Biochemist: The target is cytosine deaminase, with this sequence: MPFDDEKGMQIAYEEALAGYNEGGIPIGACLIHEDGRVIGRGHNMRVQRGSMTLHAEISCFENCGRLPASITSKCTLYSTLSPCTMCTGSALLFKIPRVVFGENQTFVGGEDWLAKHKVKVINVQDQRCKDIMAKFIKEHPEIWNEDIGE

The starting minibinder is: QPDIFYEFMSPADQEAYDRLNAKMFSGEGLSPAEGAELYAILRRAMQARRDNPEEAARQLDDFIEELRR

The predicted pose of the binder on its target:
């Protein structure tokens, strides 16, 4: 069954909106199995939980629960933003074969690292994802700088 | 296929989830209030799944067994 990337990006974007409405960084993610089942979703929780590690992708993985590679190796990870080094390493560890993200104009993460390990990487250039990040950064530049290690 | 969180929703939450999820993909999108409602449903379901690890493990076993068929 082919992946529905419009569905995956819509879910990731709704997570980003939820994060924004909570006062947090508007980055969302979801994990979808090749059978179409959503097996995880989440958003950046730096502000909401006082966390330095709960980027959208990590939040998504925590919400998946205890999954073996036999499941995660058949999934696509969707994120509204190019995944950082930490999240890239996690995707590689979990043997996720396909990563789709909304934009990399705000931030360029581990895209090259993923590609070198034969992960399929797709940037859909989703203007909604760019716009909500630009709005947040204008409002709270210090919070964004913290999240990217600056 | 429904989210893995669906079976951890109350019947009322499942009904609302089905309506909101369908609307989310309809092209109209969700209003801010509808988005907040959907997220509240999902948060409750995620928490219920975390609170019931044996049930979550059985769900995972069933999922793996489905993939073998």
């Amino acid at each position: 069954m082919p992946f529905d990337d419009e569905k995956g990006m819509q879910i990731a974007y709704e997570e980003a909106l939820a994060g924004y409405n909570e006062g947090g960084i508007p980055i969302g993610a979801c994990l979808i199995h090749e059978d179409g089942r959503v097996i995880g979703r989440g958003h950046n929780m730096r502000v909401q939980r006082g966390s330095m590690t709960l980027h959208a992708e990590i939040s998504c993985f925590e919400n998946c629960g205890r999954l073996p590679a036999s499941i995660t190796s058949k999934c696509t990870l969707y994120s509204t933003l190019s995944p950082c080094t930490m999240c890239t390493g996690s995707a590689l560890l979990f043997k996720i074969p396909r990563v789709v993200f909304g934009e990399n104009q705000t931030f360029v993460g581990g895209e090259d690292w993923l590609a070198k390990h034969k992960v399929k990487v797709i940037n859909v250039q989703d203007q909604r994802c760019k716009d909500i990040m630009a709005k947040f950064i204008k409002e709270h530049p210090e919070i964004w700088n913290e999240d990217i290690g600056e | 296929q429904p989210d893995i969180f669906y079976e951890f929703m109350s019947p009322a939450d499942q009904e609302a989830y089905d309506r909101l999820n369908a609307k989310m993909f309809s092209g109209e999108g969700l209003s801010p209030a509808e988005g907040a409602e959907l997220y509240a449903i999902l948060r409750r379901a995620m928490q219920a799944r975390r609170d019931n690890p044996e049930e979550a493990a059985r769900q995972l076993d069933d999922f793996i067994e489905e993939l073998r068929r």

Structural biologist: Every structure here is predicted, and every verdict on binding is computed from those models rather than measured.

Biochemist: What does p.Arg49Lys do in the binder's second helix?

Structural biologist: The modelled interface deteriorates, so the starting design remains the running best. Lysine keeps arginine's charge and its hydrogen bond to the backbone of target Cys64. Packing is lost elsewhere, though: binder Phe5 leaves target Asn63, Met24 leaves target Gln10, and Met46 leaves target Arg41. Arginine's broader tip may hold the binder in a better position.

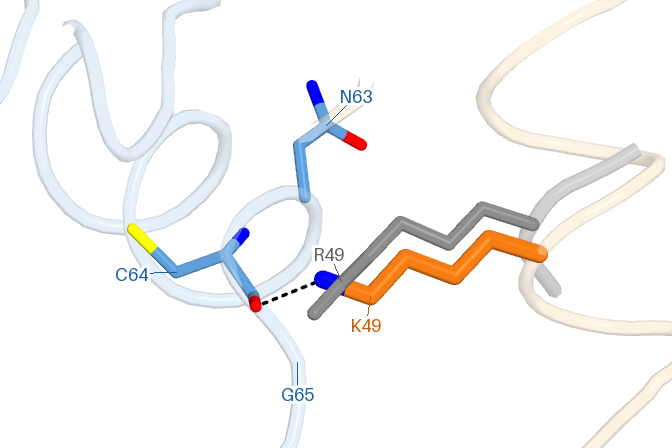
The p.Arg49Lys site beside target Asn63, Cys64 and Gly65, with the old side chain gray, the new one orange and target residues blue. Throughout, dashed lines are the polar contacts of just the one model drawn; some don't hold up in repeat predictions, and the text doesn't count them.

Biochemist: And p.Met46Phe, in the same helix?

Structural biologist: The modelled interface improves, making this variant the running best. Methionine lies against target Arg41 and Asn63, while phenylalanine keeps only Asn63. Binder Met24 trades packing on target Gln10 for a hydrogen bond from its own backbone, and binder Leu30 reaches target Glu14, although Ile4 and Phe5 each lose some packing. The rigid ring perhaps seats the whole binder more favorably.

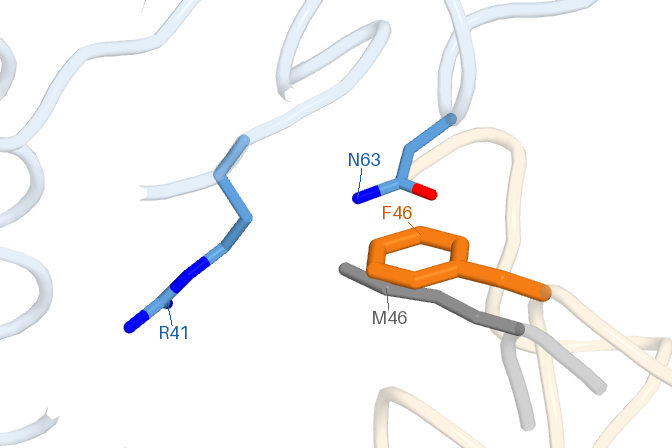
The p.Met46Phe site with target Arg41 and Asn63.

Biochemist: What about the same exchange in the first helix, p.Met24Phe?

Structural biologist: Here the modelled interface deteriorates, and Met24 stays. The ring packs against target Gln10, Ile11 and Glu14, more widely than methionine does, but the backbone hydrogen bond to Gln10 disappears, as does binder Leu30's contact with Glu14. A slim, flexible side chain seems to accommodate those interactions better.

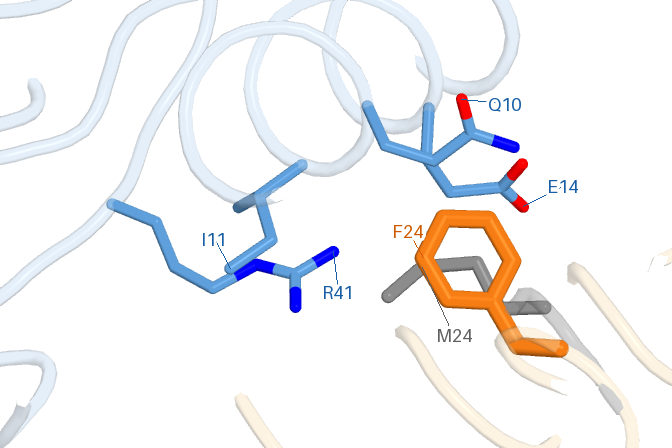
The p.Met24Phe site with target Gln10, Ile11, Glu14 and Arg41.

Biochemist: How does p.Pro32Ala fare, in the second helix?

Structural biologist: The modelled interface is essentially unchanged, so the running best keeps proline. Both side chains merely graze target Asn21, which suggests that little depends on this position. Binder Gln1 gains a hydrogen bond to target Arg37, without evident benefit.

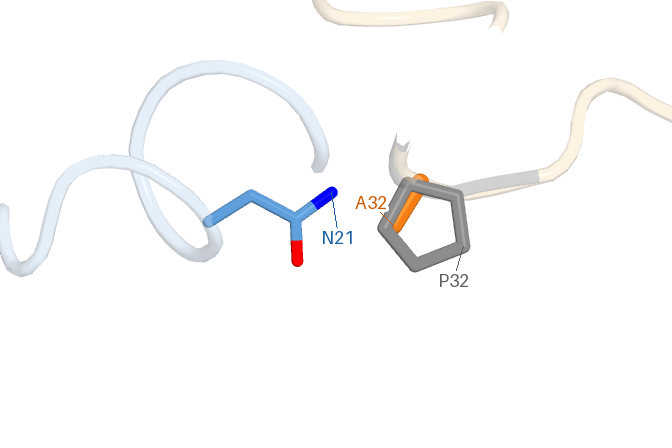
The p.Pro32Ala site with target Asn21.

Biochemist: What happens with p.Phe25Glu, in the first helix?

Structural biologist: The modelled interface deteriorates sharply, and the mutation is dropped. Phe25 rests on target Lys7, Gln10 and Ile11, whereas the glutamate variant cannot be placed on the target with confidence. Although glutamate could in principle pair with lysine, the likely need here is a broad nonpolar face covering Ile11 and the stems of its neighbors.

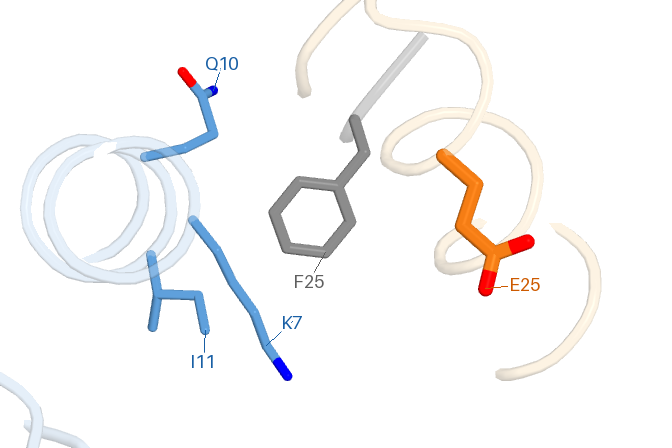
The p.Phe25Glu variant laid onto the earlier design's pose, with target Lys7, Gln10 and Ile11.

Biochemist: And p.Phe5Leu, in the binder's N-terminal loop?

Structural biologist: That also makes the modelled interface deteriorate severely, so Phe5 is retained. In the running best, the ring packs against target Val38. With leucine, no reliable binding arrangement emerges, leaving no new contacts to interpret. Hydrophobicity alone appears insufficient, and the ring's size or flatness probably matters.

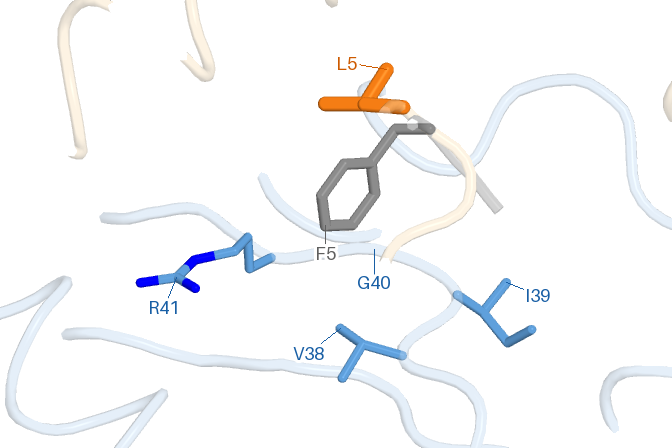
The p.Phe5Leu site with target Val38, Ile39, Gly40 and Arg41.

Biochemist: What comes of p.Leu42Met, in the second helix?

Structural biologist: The modelled interface deteriorates, and leucine stays. Both residues pack on target Arg41, while binder Met24 reverts from hydrogen bonding with target Gln10 to simply packing against it. The local contacts don't explain the decline, though branched leucine may offer a firmer support than flexible methionine.

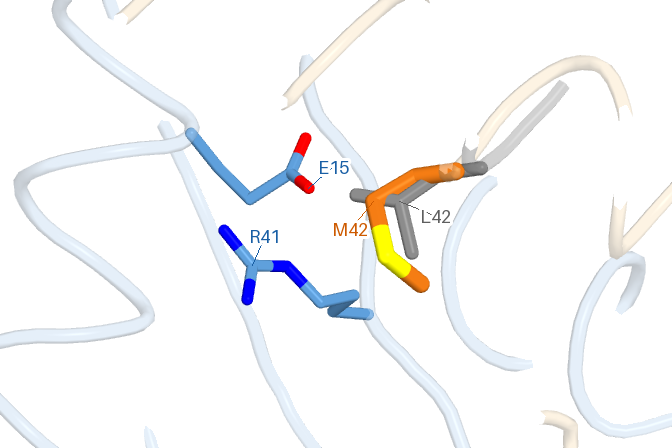
The p.Leu42Met site with target Glu15 and Arg41.

Biochemist: Back in the N-terminal loop, what does p.Ile4Ser do?

Structural biologist: It causes a large deterioration of the modelled interface and is not kept. Serine preserves the backbone-to-backbone hydrogen bond with target Val38 and still touches target Ile39. It even adds hydrogen bonds to both residues' backbones, and binder Arg49 gains one to the backbone of target Asn63. Presumably these cannot replace isoleucine's nonpolar bulk, since polar groups must shed water to form such bonds.

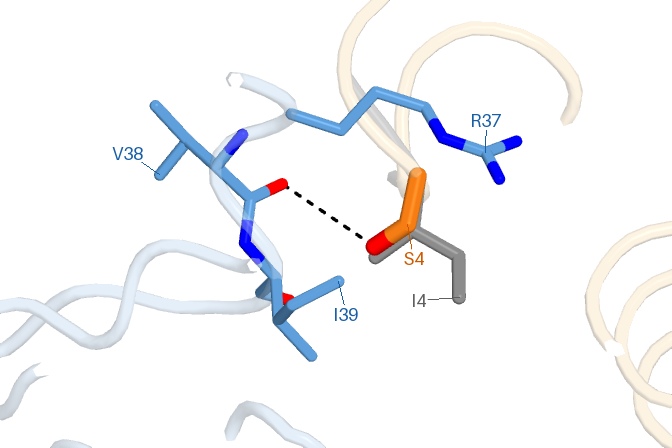
The p.Ile4Ser site with target Arg37, Val38 and Ile39.

Biochemist: How about p.Phe63Trp, in the third helix?

Structural biologist: The modelled interface improves, and Trp63 joins Phe46 in the running best. Tryptophan keeps phenylalanine's packing against target His33, Arg37, Ile39 and Ile71, and also reaches target Asp35, with which it forms a hydrogen bond. Binder Gln1 and Ile4 gain contacts with Arg37 too. The indole seems well suited to a nonpolar patch with an acidic rim, offering both a large face and an NH donor.

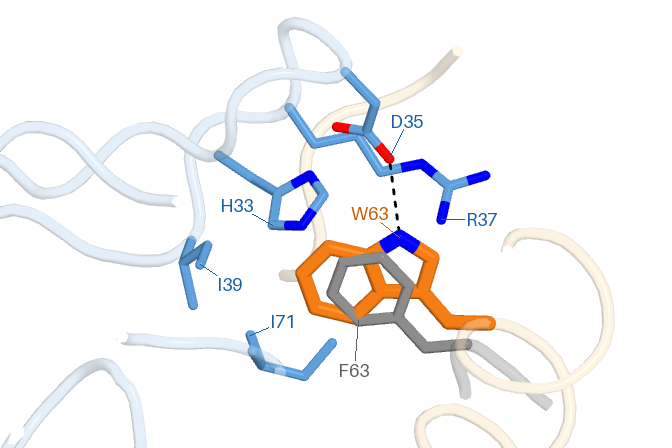
The p.Phe63Trp site with target His33, Asp35, Arg37, Ile39 and Ile71.

Biochemist: What is the effect of p.Leu42Asn?

Structural biologist: The modelled interface deteriorates markedly, so Leu42 remains. Asparagine hardly reaches target Arg41, on which leucine packs. Binder Asp3 and Arg50 lose their hydrogen bonds to target Val38 and Asn63, binder Tyr39 leaves target Glu22, and binder Arg43 comes near the like-charged target Arg49. Taken with the methionine variant, this suggests that both leucine's shape and its nonpolar character matter.

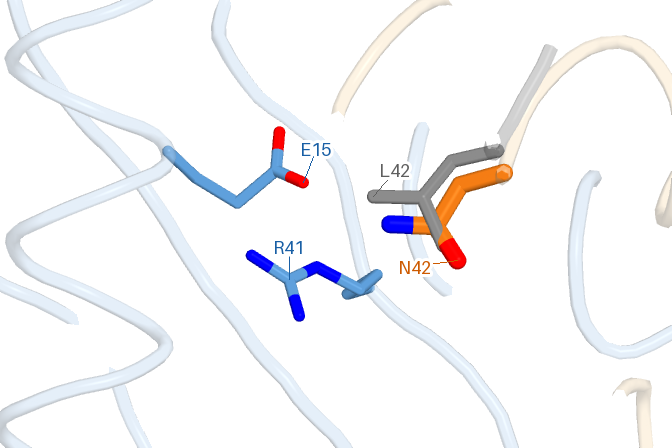
The p.Leu42Asn site with target Glu15 and Arg41.

Biochemist: And p.Trp63Leu?

Structural biologist: A steep deterioration of the modelled interface follows, and tryptophan stays. Leucine still packs on target Arg37 and Ile71 but loses His33, Ile39 and Asp35, including the hydrogen bond. The hydrogen bonds from binder Asp3 and Arg50 vanish as well. The order of tryptophan, phenylalanine, then leucine points to a site that rewards broad aromatic coverage.

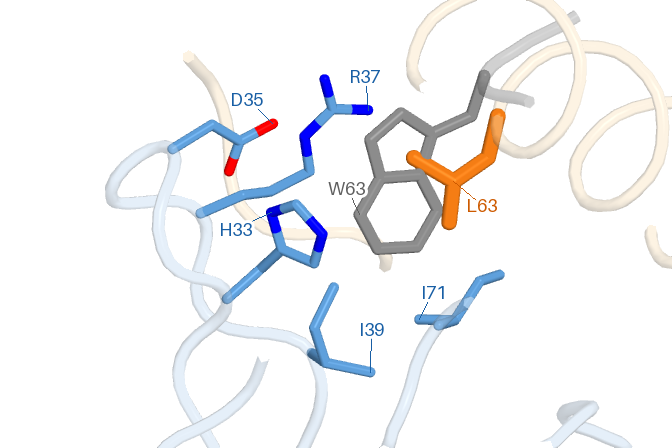
The p.Trp63Leu site with target His33, Asp35, Arg37, Ile39 and Ile71.

Biochemist: One turn along that helix, what does p.Leu67Lys give?

Structural biologist: The modelled interface deteriorates, leaving the running best as it is. Leucine packs against target His33, whereas lysine contacts target Asp35 and forms a salt bridge with it. Binder Tyr39 also loses its contact with target Glu22. The ion pair, probably weakened by surrounding water, seems a poor exchange for covering the histidine ring.

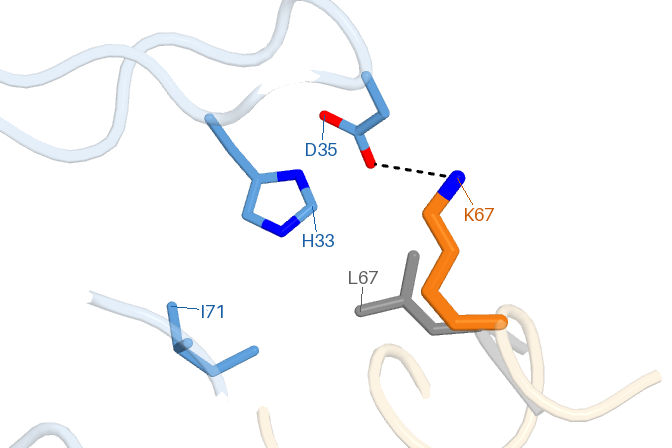
The p.Leu67Lys site with target His33, Asp35 and Ile71.

Biochemist: What about p.Gly35Ser, in the second helix?

Structural biologist: With serine the modelled interface improves, and the mutation is carried forward. Glycine scarcely contacts target Glu14, but serine hydrogen-bonds to it, and binder Phe46 gains packing on target Gly40. A small hydroxyl group plausibly bridges the gap to the carboxylate without crowding it or sacrificing existing packing.

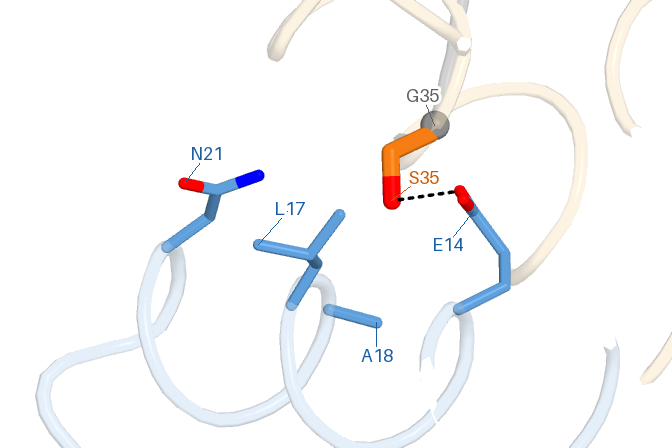
The p.Gly35Ser site with target Glu14, Leu17, Ala18 and Asn21.

Biochemist: How does p.Asp3Tyr turn out, in the N-terminal loop?

Structural biologist: The modelled interface deteriorates greatly, so Asp3 is kept. Tyrosine packs on target Val38 and Arg41 but loses aspartate's hydrogen bond to the Val38 backbone. Nearby contacts rearrange: binder Pro2 gains a backbone hydrogen bond with Val38, Phe5 moves from Val38 to target Asn63, Gln1 leaves target Arg37, and Phe46 leaves target Gly40. The bulky ring appears to shift the loop along the target's strand.

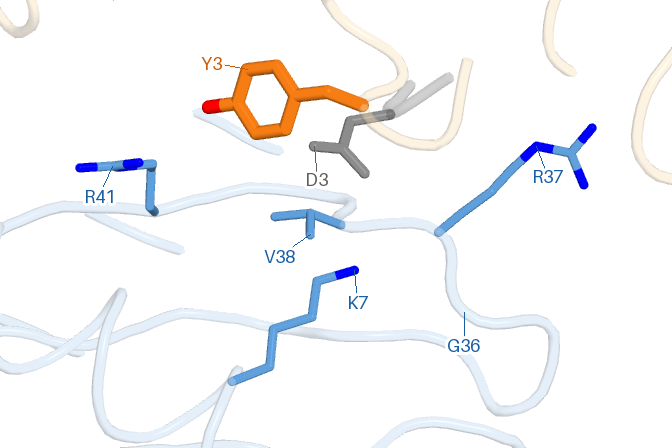
The p.Asp3Tyr site with target Lys7, Gly36, Arg37, Val38 and Arg41.

Biochemist: And p.Pro32Ile?

Structural biologist: The modelled interface holds about level, and proline remains. Isoleucine packs against target Asn21, which proline only brushes, but the extra contact brings no clear gain. Together with the alanine variant, it suggests a tolerant position at the edge of the interface.

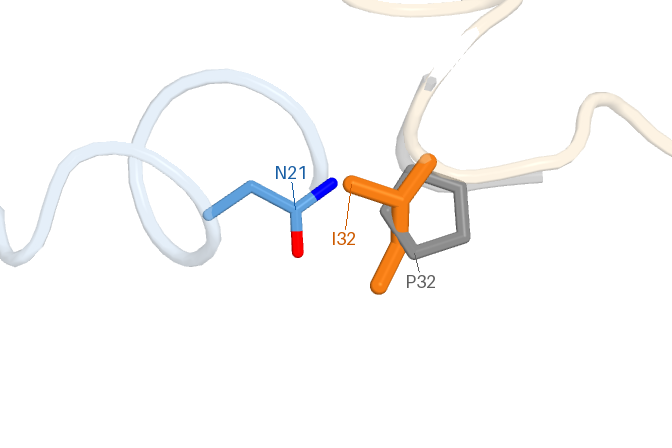
The p.Pro32Ile site with target Asn21.

Biochemist: What does p.Tyr39Gln do, further along the second helix?

Structural biologist: It improves the modelled interface and enters the running best. Tyrosine packs on target His43. Glutamine gives that up, instead hydrogen-bonding to target Glu15 and packing on target Ala18. Its flexible amide probably suits this acidic stretch of the target's helix better than a large ring does.

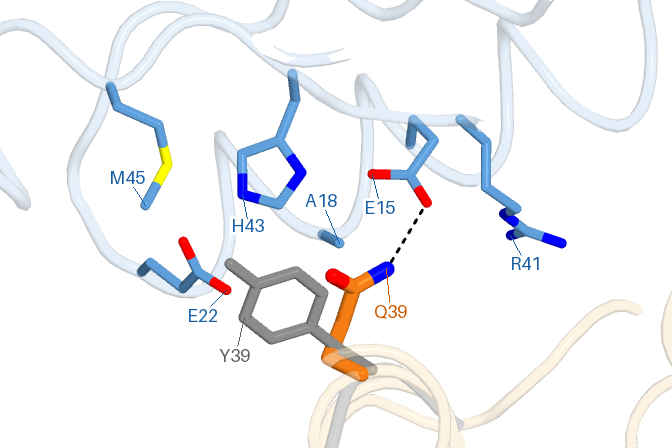
The p.Tyr39Gln site with target Glu15, Ala18, Glu22, Arg41, His43 and Met45.

Biochemist: What happens with p.Met24Lys?

Structural biologist: The modelled interface deteriorates, so methionine stays. Lysine still packs on target Glu14 and adds a salt bridge to it, but it also sits near the positive target Arg41. The backbone hydrogen bond to target Gln10 goes, as with phenylalanine, and binder Ser35 and Asp3 lose theirs to Glu14 and Val38. Lysine may compete with Ser35 for the carboxylate while being repelled by the arginine.

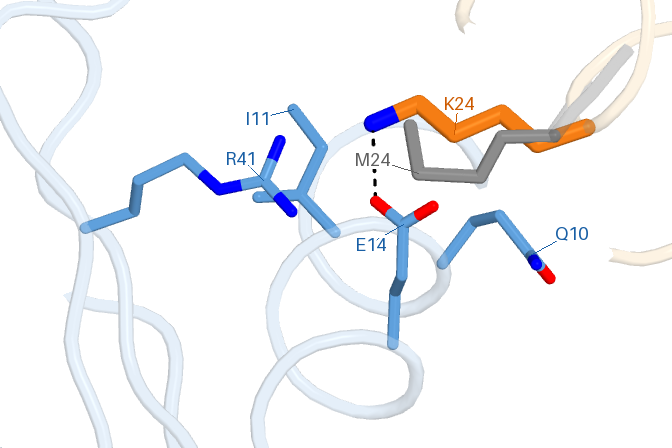
The p.Met24Lys site with target Gln10, Ile11, Glu14 and Arg41.

Biochemist: And p.Leu60Val, in the third helix?

Structural biologist: There is no appreciable change in the modelled interface, and Leu60 is retained. Valine packs against target Pro68 just as leucine does, so the shorter nonpolar side chain seems adequate here.

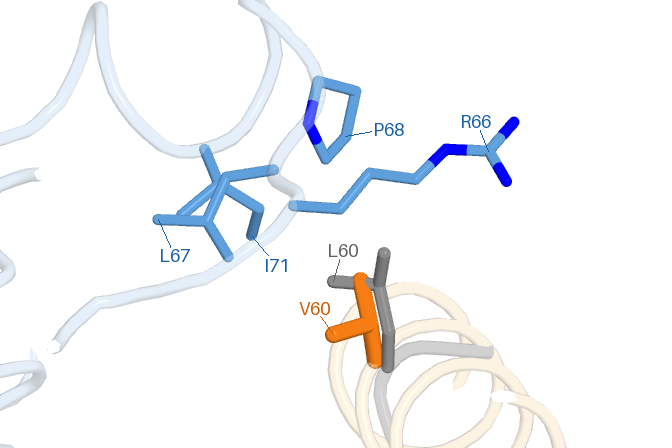
The p.Leu60Val site with target Arg66, Leu67, Pro68 and Ile71.

Biochemist: Which design comes out best overall?

Structural biologist: The one carrying p.Gly35Ser + p.Tyr39Gln + p.Met46Phe + p.Phe63Trp. Its modelled interface improves greatly over the start and is predicted with confidence, though real binding remains unknown. Its sequence is: QPDIFYEFMSPADQEAYDRLNAKMFSGEGLSPAESAELQAILRRAFQARRDNPEEAARQLDDWIEELRR

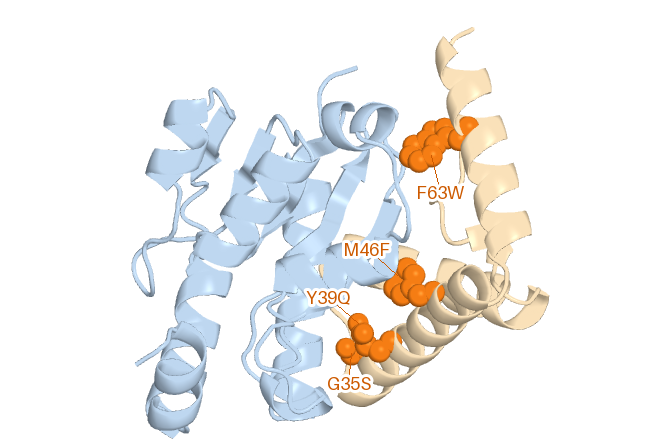
The whole final complex, with the target pale blue, the binder pale orange and side chains that differ from the start as orange spheres.

Biochemist: So what does this target want from a binder?

Structural biologist: The predictions favor aromatic anchors at particular sites: binder Phe5 over target Val38 to Gly40, Phe25 over target Lys7, Gln10 and Ile11, Phe46 against target Gly40 and Asn63, and Trp63 across target His33, Arg37, Ile39 and Ile71, with a hydrogen bond to Asp35. Around them, they favor the binder's aliphatic Ile4, Met24, Leu42 and Leu67.

Among polar residues, the models prefer neutral donors at binder positions 35 and 39, facing target Glu14 and Glu15. They also prefer binder Asp3 and Arg49, which bond to the backbone of target Val38 and Cys64, respectively. Binder position 32 tolerates alanine or isoleucine, and position 60 accepts valine.

The predictions argue against shrinking the rings at binder positions 5, 25 and 63, adding rings at 3 or 24, and replacing nonpolar packing with polar or charged groups, even when a new hydrogen bond or salt bridge appears.